Scientist: A phenylalanine on the target lies between two helices of our minibinder in the starting model. The target is an ArsC/Spx/MgsR family protein from Lactococcus.

Target sequence: MMKIFYRASCASSKKALAWFRSHDIEIEAIRIGEITHKDLIQILSLSENGVFDIVKRSNSVAADENNKHREKLNNMKFNEALVYLKGHPALLATPIILDPTKCLIGFNSEQIRQFIPIKHRKSLR

Starting binder: NLTQRQKMNEFAHRLMRAARIYLEEHGLDPNADSEAYIDLADEAREAFERGLIDLDAPDQDERARRYVEDFFERRQ

Colleague: That is target F78, touched by binder M16 on helix 1 and by I38 and A41 on helix 2. All structures and outcomes here are computed, so real binding may differ.

Scientist: The first trial substitutes N31S in the binder. How does its affinity compare with the start, our running best?

Colleague: It is predicted to fall far short. N31, in the loop between those helices, rests against target Q42 and hydrogen-bonds to the backbone of target P100. With serine, no reliable placement emerges, perhaps because it is too short to make that bond.

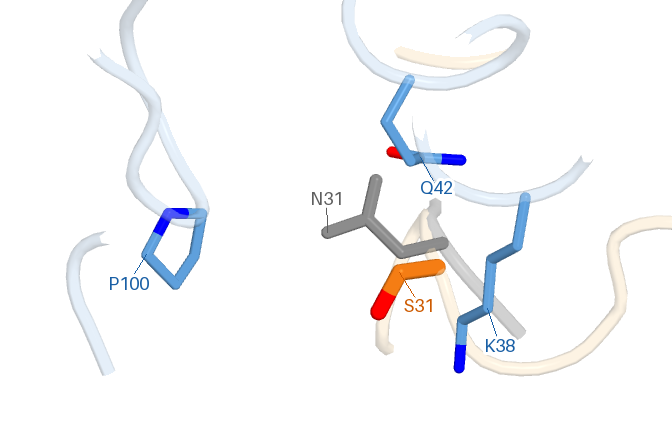
N31S near target K38, Q42 and P100, with the old side chain gray, the new one orange and target residues blue. Throughout, dashed lines are the polar contacts of just the one model drawn; the text goes by what most predictions agree on, which may be fewer bonds.

Scientist: Is R20V, on helix 1, an improvement or a regression?

Colleague: A large predicted regression. R20 touches target L46 and hydrogen-bonds to target S45 and the P100 backbone. Valine has neither the reach nor the polar tip, which may be why its binding position is uncertain.

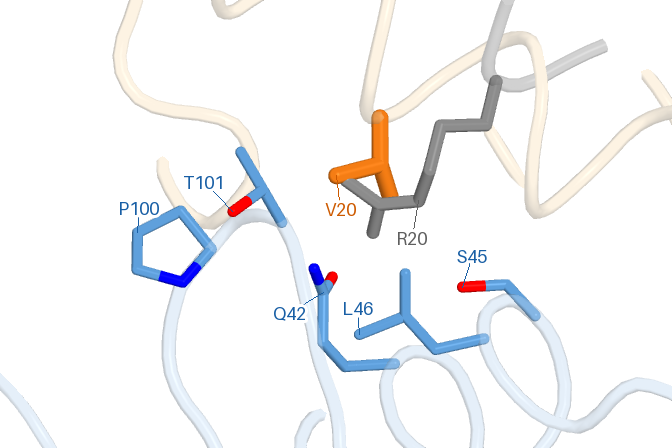
R20V beside target S45, L46 and P100.

Scientist: Up, down or flat for R5Q, early in helix 1?

Colleague: Predicted binding goes up, so we carry it forward. R5 hydrogen-bonds to target N75, whereas Q5 only grazes target N74, N75 and M76. Binder I38 also loses target F78 and L82, so the contacts don't explain the gain.

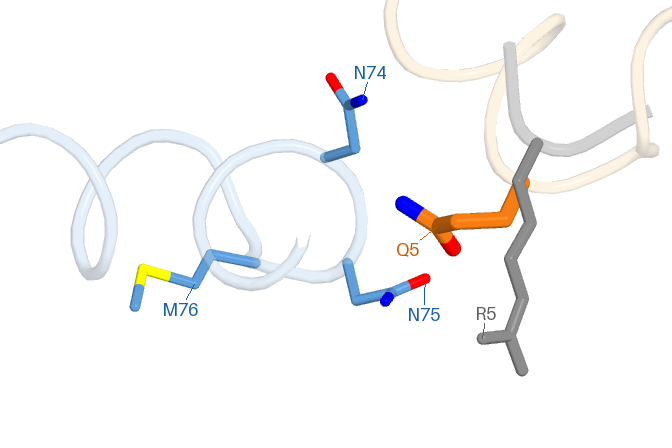
R5Q beside target N74, N75 and M76.

Scientist: How does Y37F, on helix 2, compare with the running best?

Colleague: It falls short in the prediction. The ring stays against target I41 and adds target S45, while binder Q5 and H13 gain hydrogen bonds. Losing the hydroxyl seems costly, though these contacts don't show why.

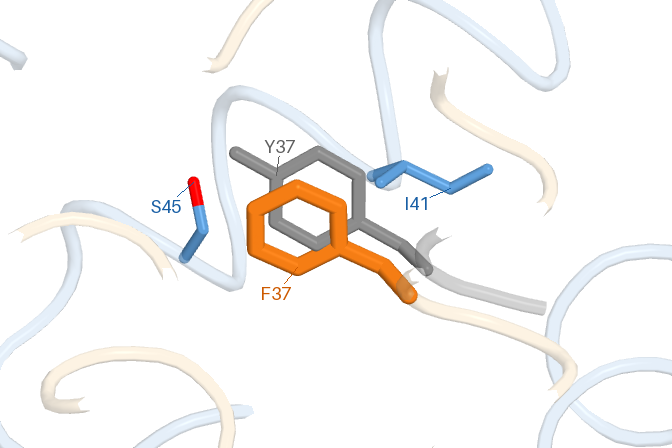
Y37F beside target I41 and S45.

Scientist: Does H13L, on helix 1, improve binding or set it back?

Colleague: The model expects a setback. Both side chains lie against target N49 and G50. That loop offers polar backbone groups, which histidine can hydrogen-bond to and leucine cannot, a possible reason for the difference.

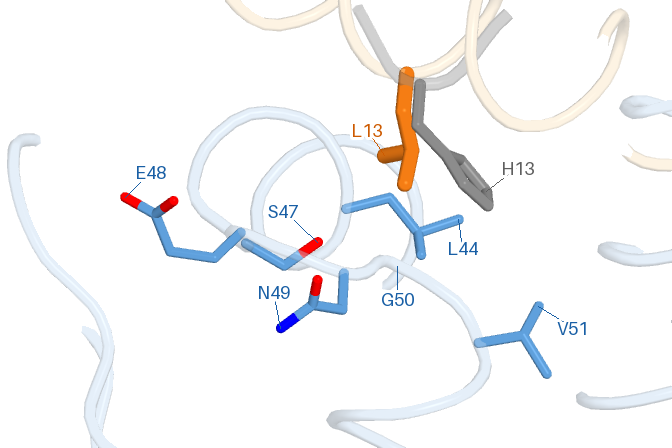
H13L at the target loop around N49 and G50.

Scientist: Which way does R17D, a turn further along, move binding?

Colleague: Far down, as predicted, with no dependable bound arrangement. R17 hydrogen-bonds to the backbone of target E48. Aspartate cannot donate that bond, and it probably brings negative charge near the target's glutamate.

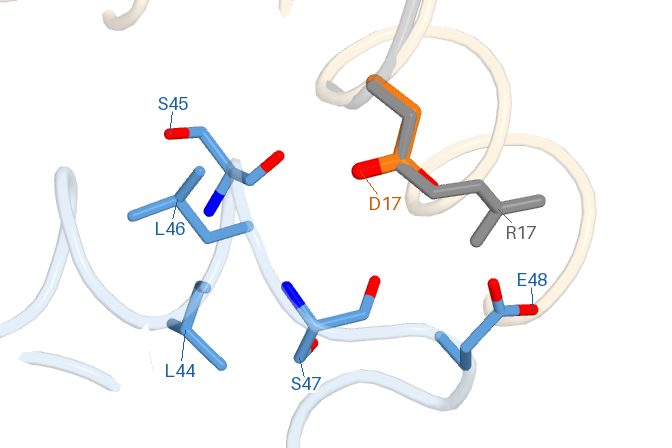
R17D laid onto the earlier design's pose, near target S47 and E48.

Scientist: How does R17E measure up against the running best?

Colleague: Its expected affinity falls far short, and its placement is also unresolved. Glutamate is longer than aspartate but still cannot replace arginine's bond to target E48. Both results suggest a need for a donor, positive charge or both.

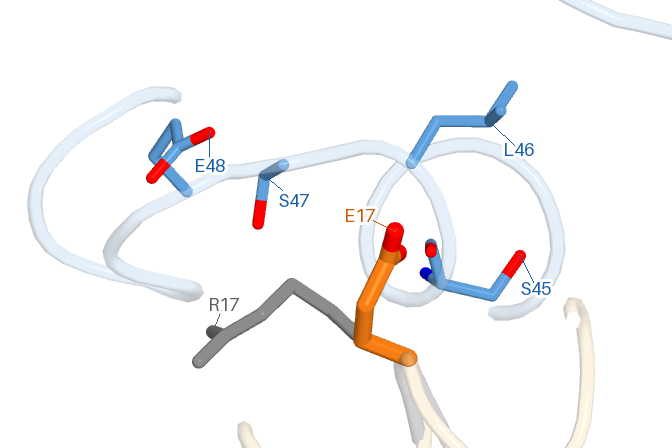
R17E laid onto the earlier design's pose, near target S47 and E48.

Scientist: Is I38T, on helix 2, a step forward or back?

Colleague: A predicted step forward, and it joins R5Q in the running best. I38 touches target I41 and N79. T38 gives up I41 but hydrogen-bonds to N79 through its own backbone, and binder D42 now bonds to N79 too. A smaller, polar side chain may let the helix settle against that asparagine.

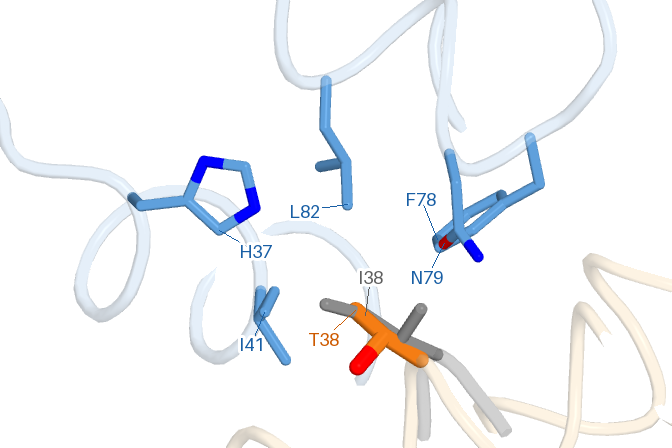
I38T among target I41, F78 and N79.

Scientist: With T38 in place, does Y37F send binding up, down or neither?

Colleague: Down again in the model. Either ring contacts target I41, so the cause remains unclear, but tyrosine is preferred in both backgrounds.

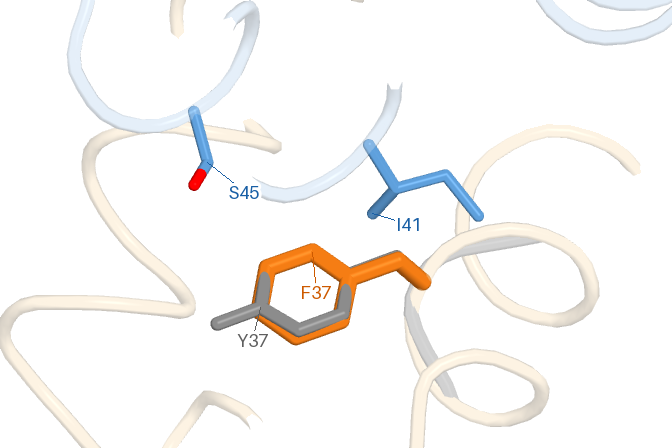
Y37F beside target I41 and S45.

Scientist: Where does D42L, on helix 2, stand against the running best?

Colleague: The predictions match closely, so D42 stays. Leucine gives up the hydrogen bond to target N79 and only brushes it. That bond therefore seems unlikely to account by itself for the benefit of I38T.

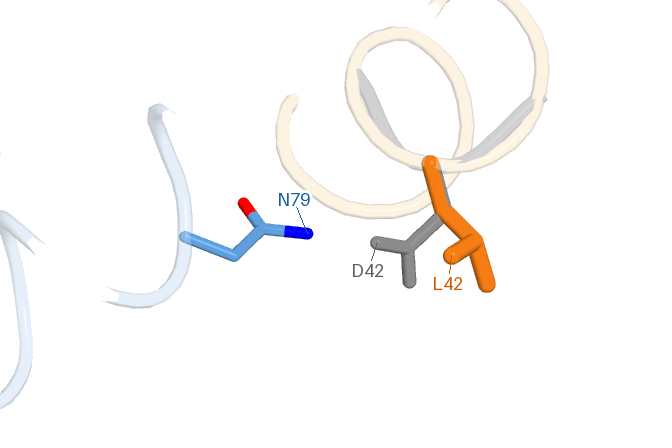
D42L beside target N79.

Scientist: Is S34L, also on helix 2, an improvement or a regression?

Colleague: A computed regression. S34 touches target I41, and leucine adds target K38 and Q42. However, the backbone of binder N31 loses its hydrogen bond to target K38, and that of binder T38 its bond to target N79. The extra bulk may wedge these partners apart.

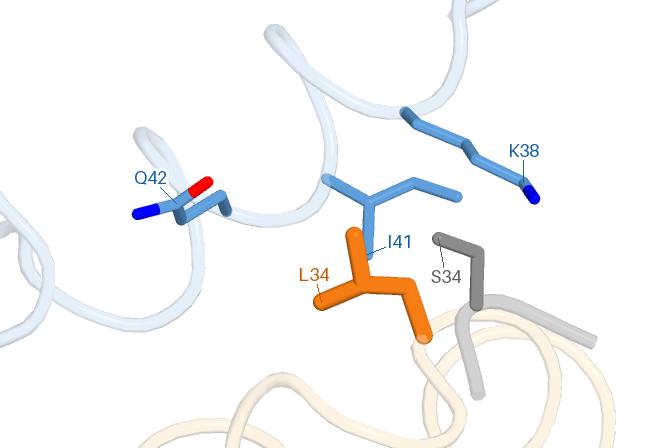
S34L beside target K38, I41 and Q42.

Scientist: Up, down or flat for A12S, on helix 1?

Colleague: Predicted flat, so alanine stays. A12 skims target F78, while serine makes no consistent contact and binder Y37 picks up target S45. Little seems to depend on that light touch.

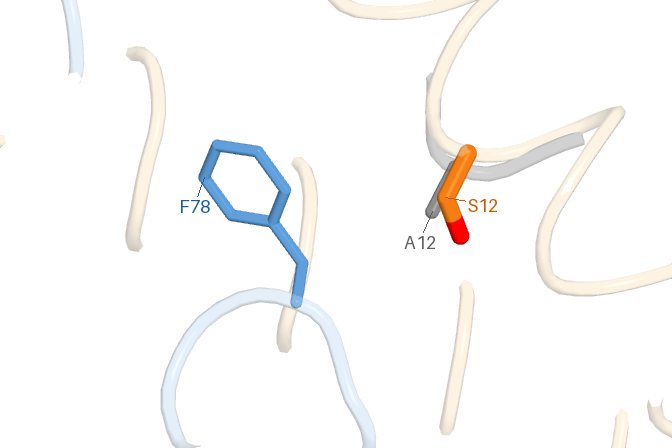
A12S near target F78.

Scientist: How does R20M compare with the running best?

Colleague: It is expected to fall far short, with no trustworthy placement. Methionine is long enough that it might cover target L46, but it cannot reproduce arginine's bonds to target S45 and P100. Together with valine, it suggests that the charged, hydrogen-bonding tip matters.

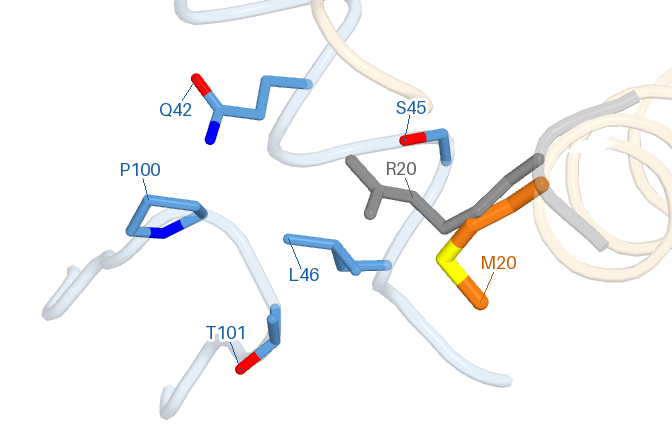
R20M beside target S45, L46 and P100.

Scientist: Is Y67F, on helix 3, a gain or a loss?

Colleague: A predicted gain, which we keep. Neither ring makes lasting contact with the target. Elsewhere, binder Q5 gains a hydrogen bond to the target M76 backbone, and binder A41 leaves target F78. The effect is presumably indirect, perhaps through how the binder's helices fit together.

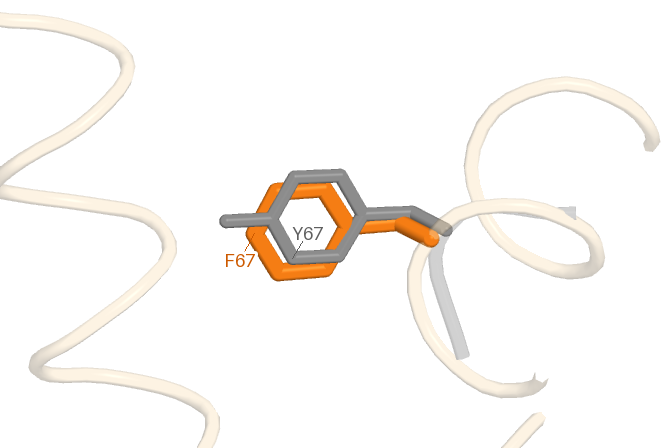
Y67F, with no target residue close enough to draw.

Scientist: Which way does N31Q move binding?

Colleague: Down, by the prediction. Q31 still touches target Q42, and its backbone bonds to target K38, but the bond to target P100 is gone. An extra methylene may put the amide out of register.

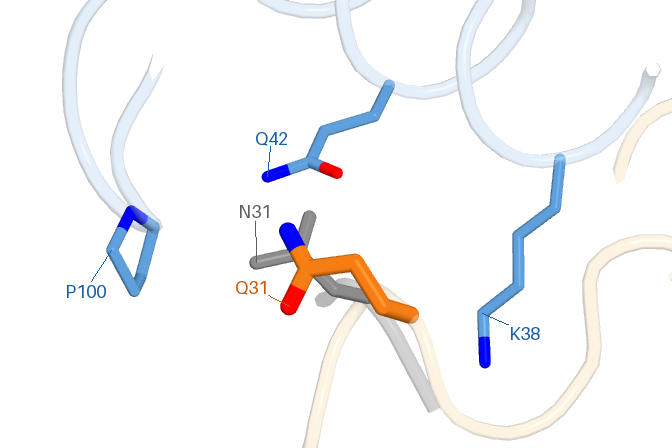
N31Q beside target K38, Q42 and P100.

Scientist: How does N31P fare against the running best?

Colleague: It falls far short in the model. Proline loses target Q42 and P100 and only grazes target K38. Binder H13 also loses its bonds to the backbone of target L44 and S47. A rigid residue with no donor may shift the whole binder.

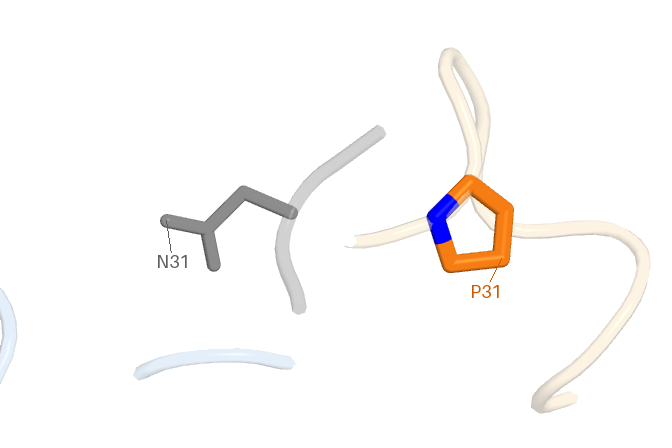
N31P, with the old binder laid onto the new pose and no target residue close enough to draw.

Scientist: Is Y37R an improvement or a regression?

Colleague: A large regression is predicted. Arginine still touches target I41, but binder R20 loses its hydrogen bond to target S45. A flexible, charged side chain may suit this hydrophobic spot poorly and disturb the nearby arginine.

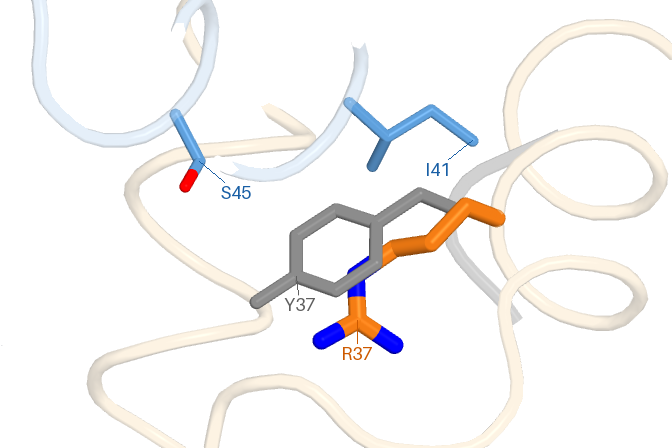
Y37R beside target I41 and S45.

Scientist: Up, down or flat for R45Q, on helix 2?

Colleague: Up in the prediction, so it is kept. Both side chains lie against target K77, and glutamine plausibly relieves repulsion between positive charges. Binder Q5 trades its bond to target M76 for contact with K77, and binder N9 gains contact with target F78.

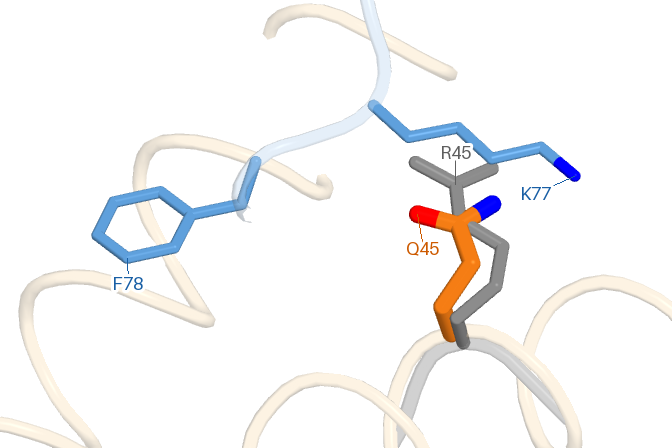
R45Q beside target K77 and F78.

Scientist: Which design is best overall?

Colleague: R5Q+I38T+Y67F+R45Q, which is predicted to bind far better than the start, with a confidently modelled interface.

Final binder: NLTQQQKMNEFAHRLMRAARIYLEEHGLDPNADSEAYTDLADEAQEAFERGLIDLDAPDQDERARRFVEDFFERRQ

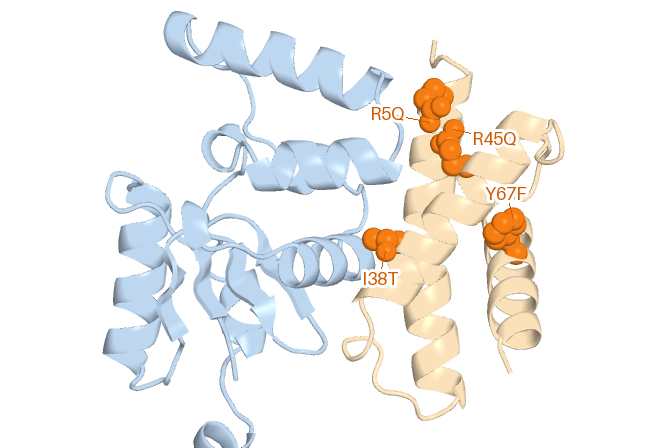
The final complex, with the target pale blue, the binder pale orange and side chains that differ from the start as orange spheres.

Scientist: So what does this target want from a binder?

Colleague: The predictions favor precise polar contacts around a modest hydrophobic patch. On the binder, that means arginine at 20 for target S45 and P100, asparagine at 31 for P100, and arginine at 17 and histidine at 13 for the target's S47 to G50 loop. Tyrosine at 37 and a small serine at 34 suit target I41. Binder N9, A12 and M16 cover target F78, though N9 and M16 are never varied.

They also favor threonine at 38 beside target N79, and neutral glutamines at 5 and 45 near target K77, which forms a salt bridge with binder E49 in the final model. Phenylalanine is preferred at 67, away from the interface, while 12 and 42 tolerate the substitutions tried.

They argue against acids at 17, hydrophobic replacements at 13 or 20, serine, glutamine or proline at 31, bulk at 34, and phenylalanine or arginine at 37.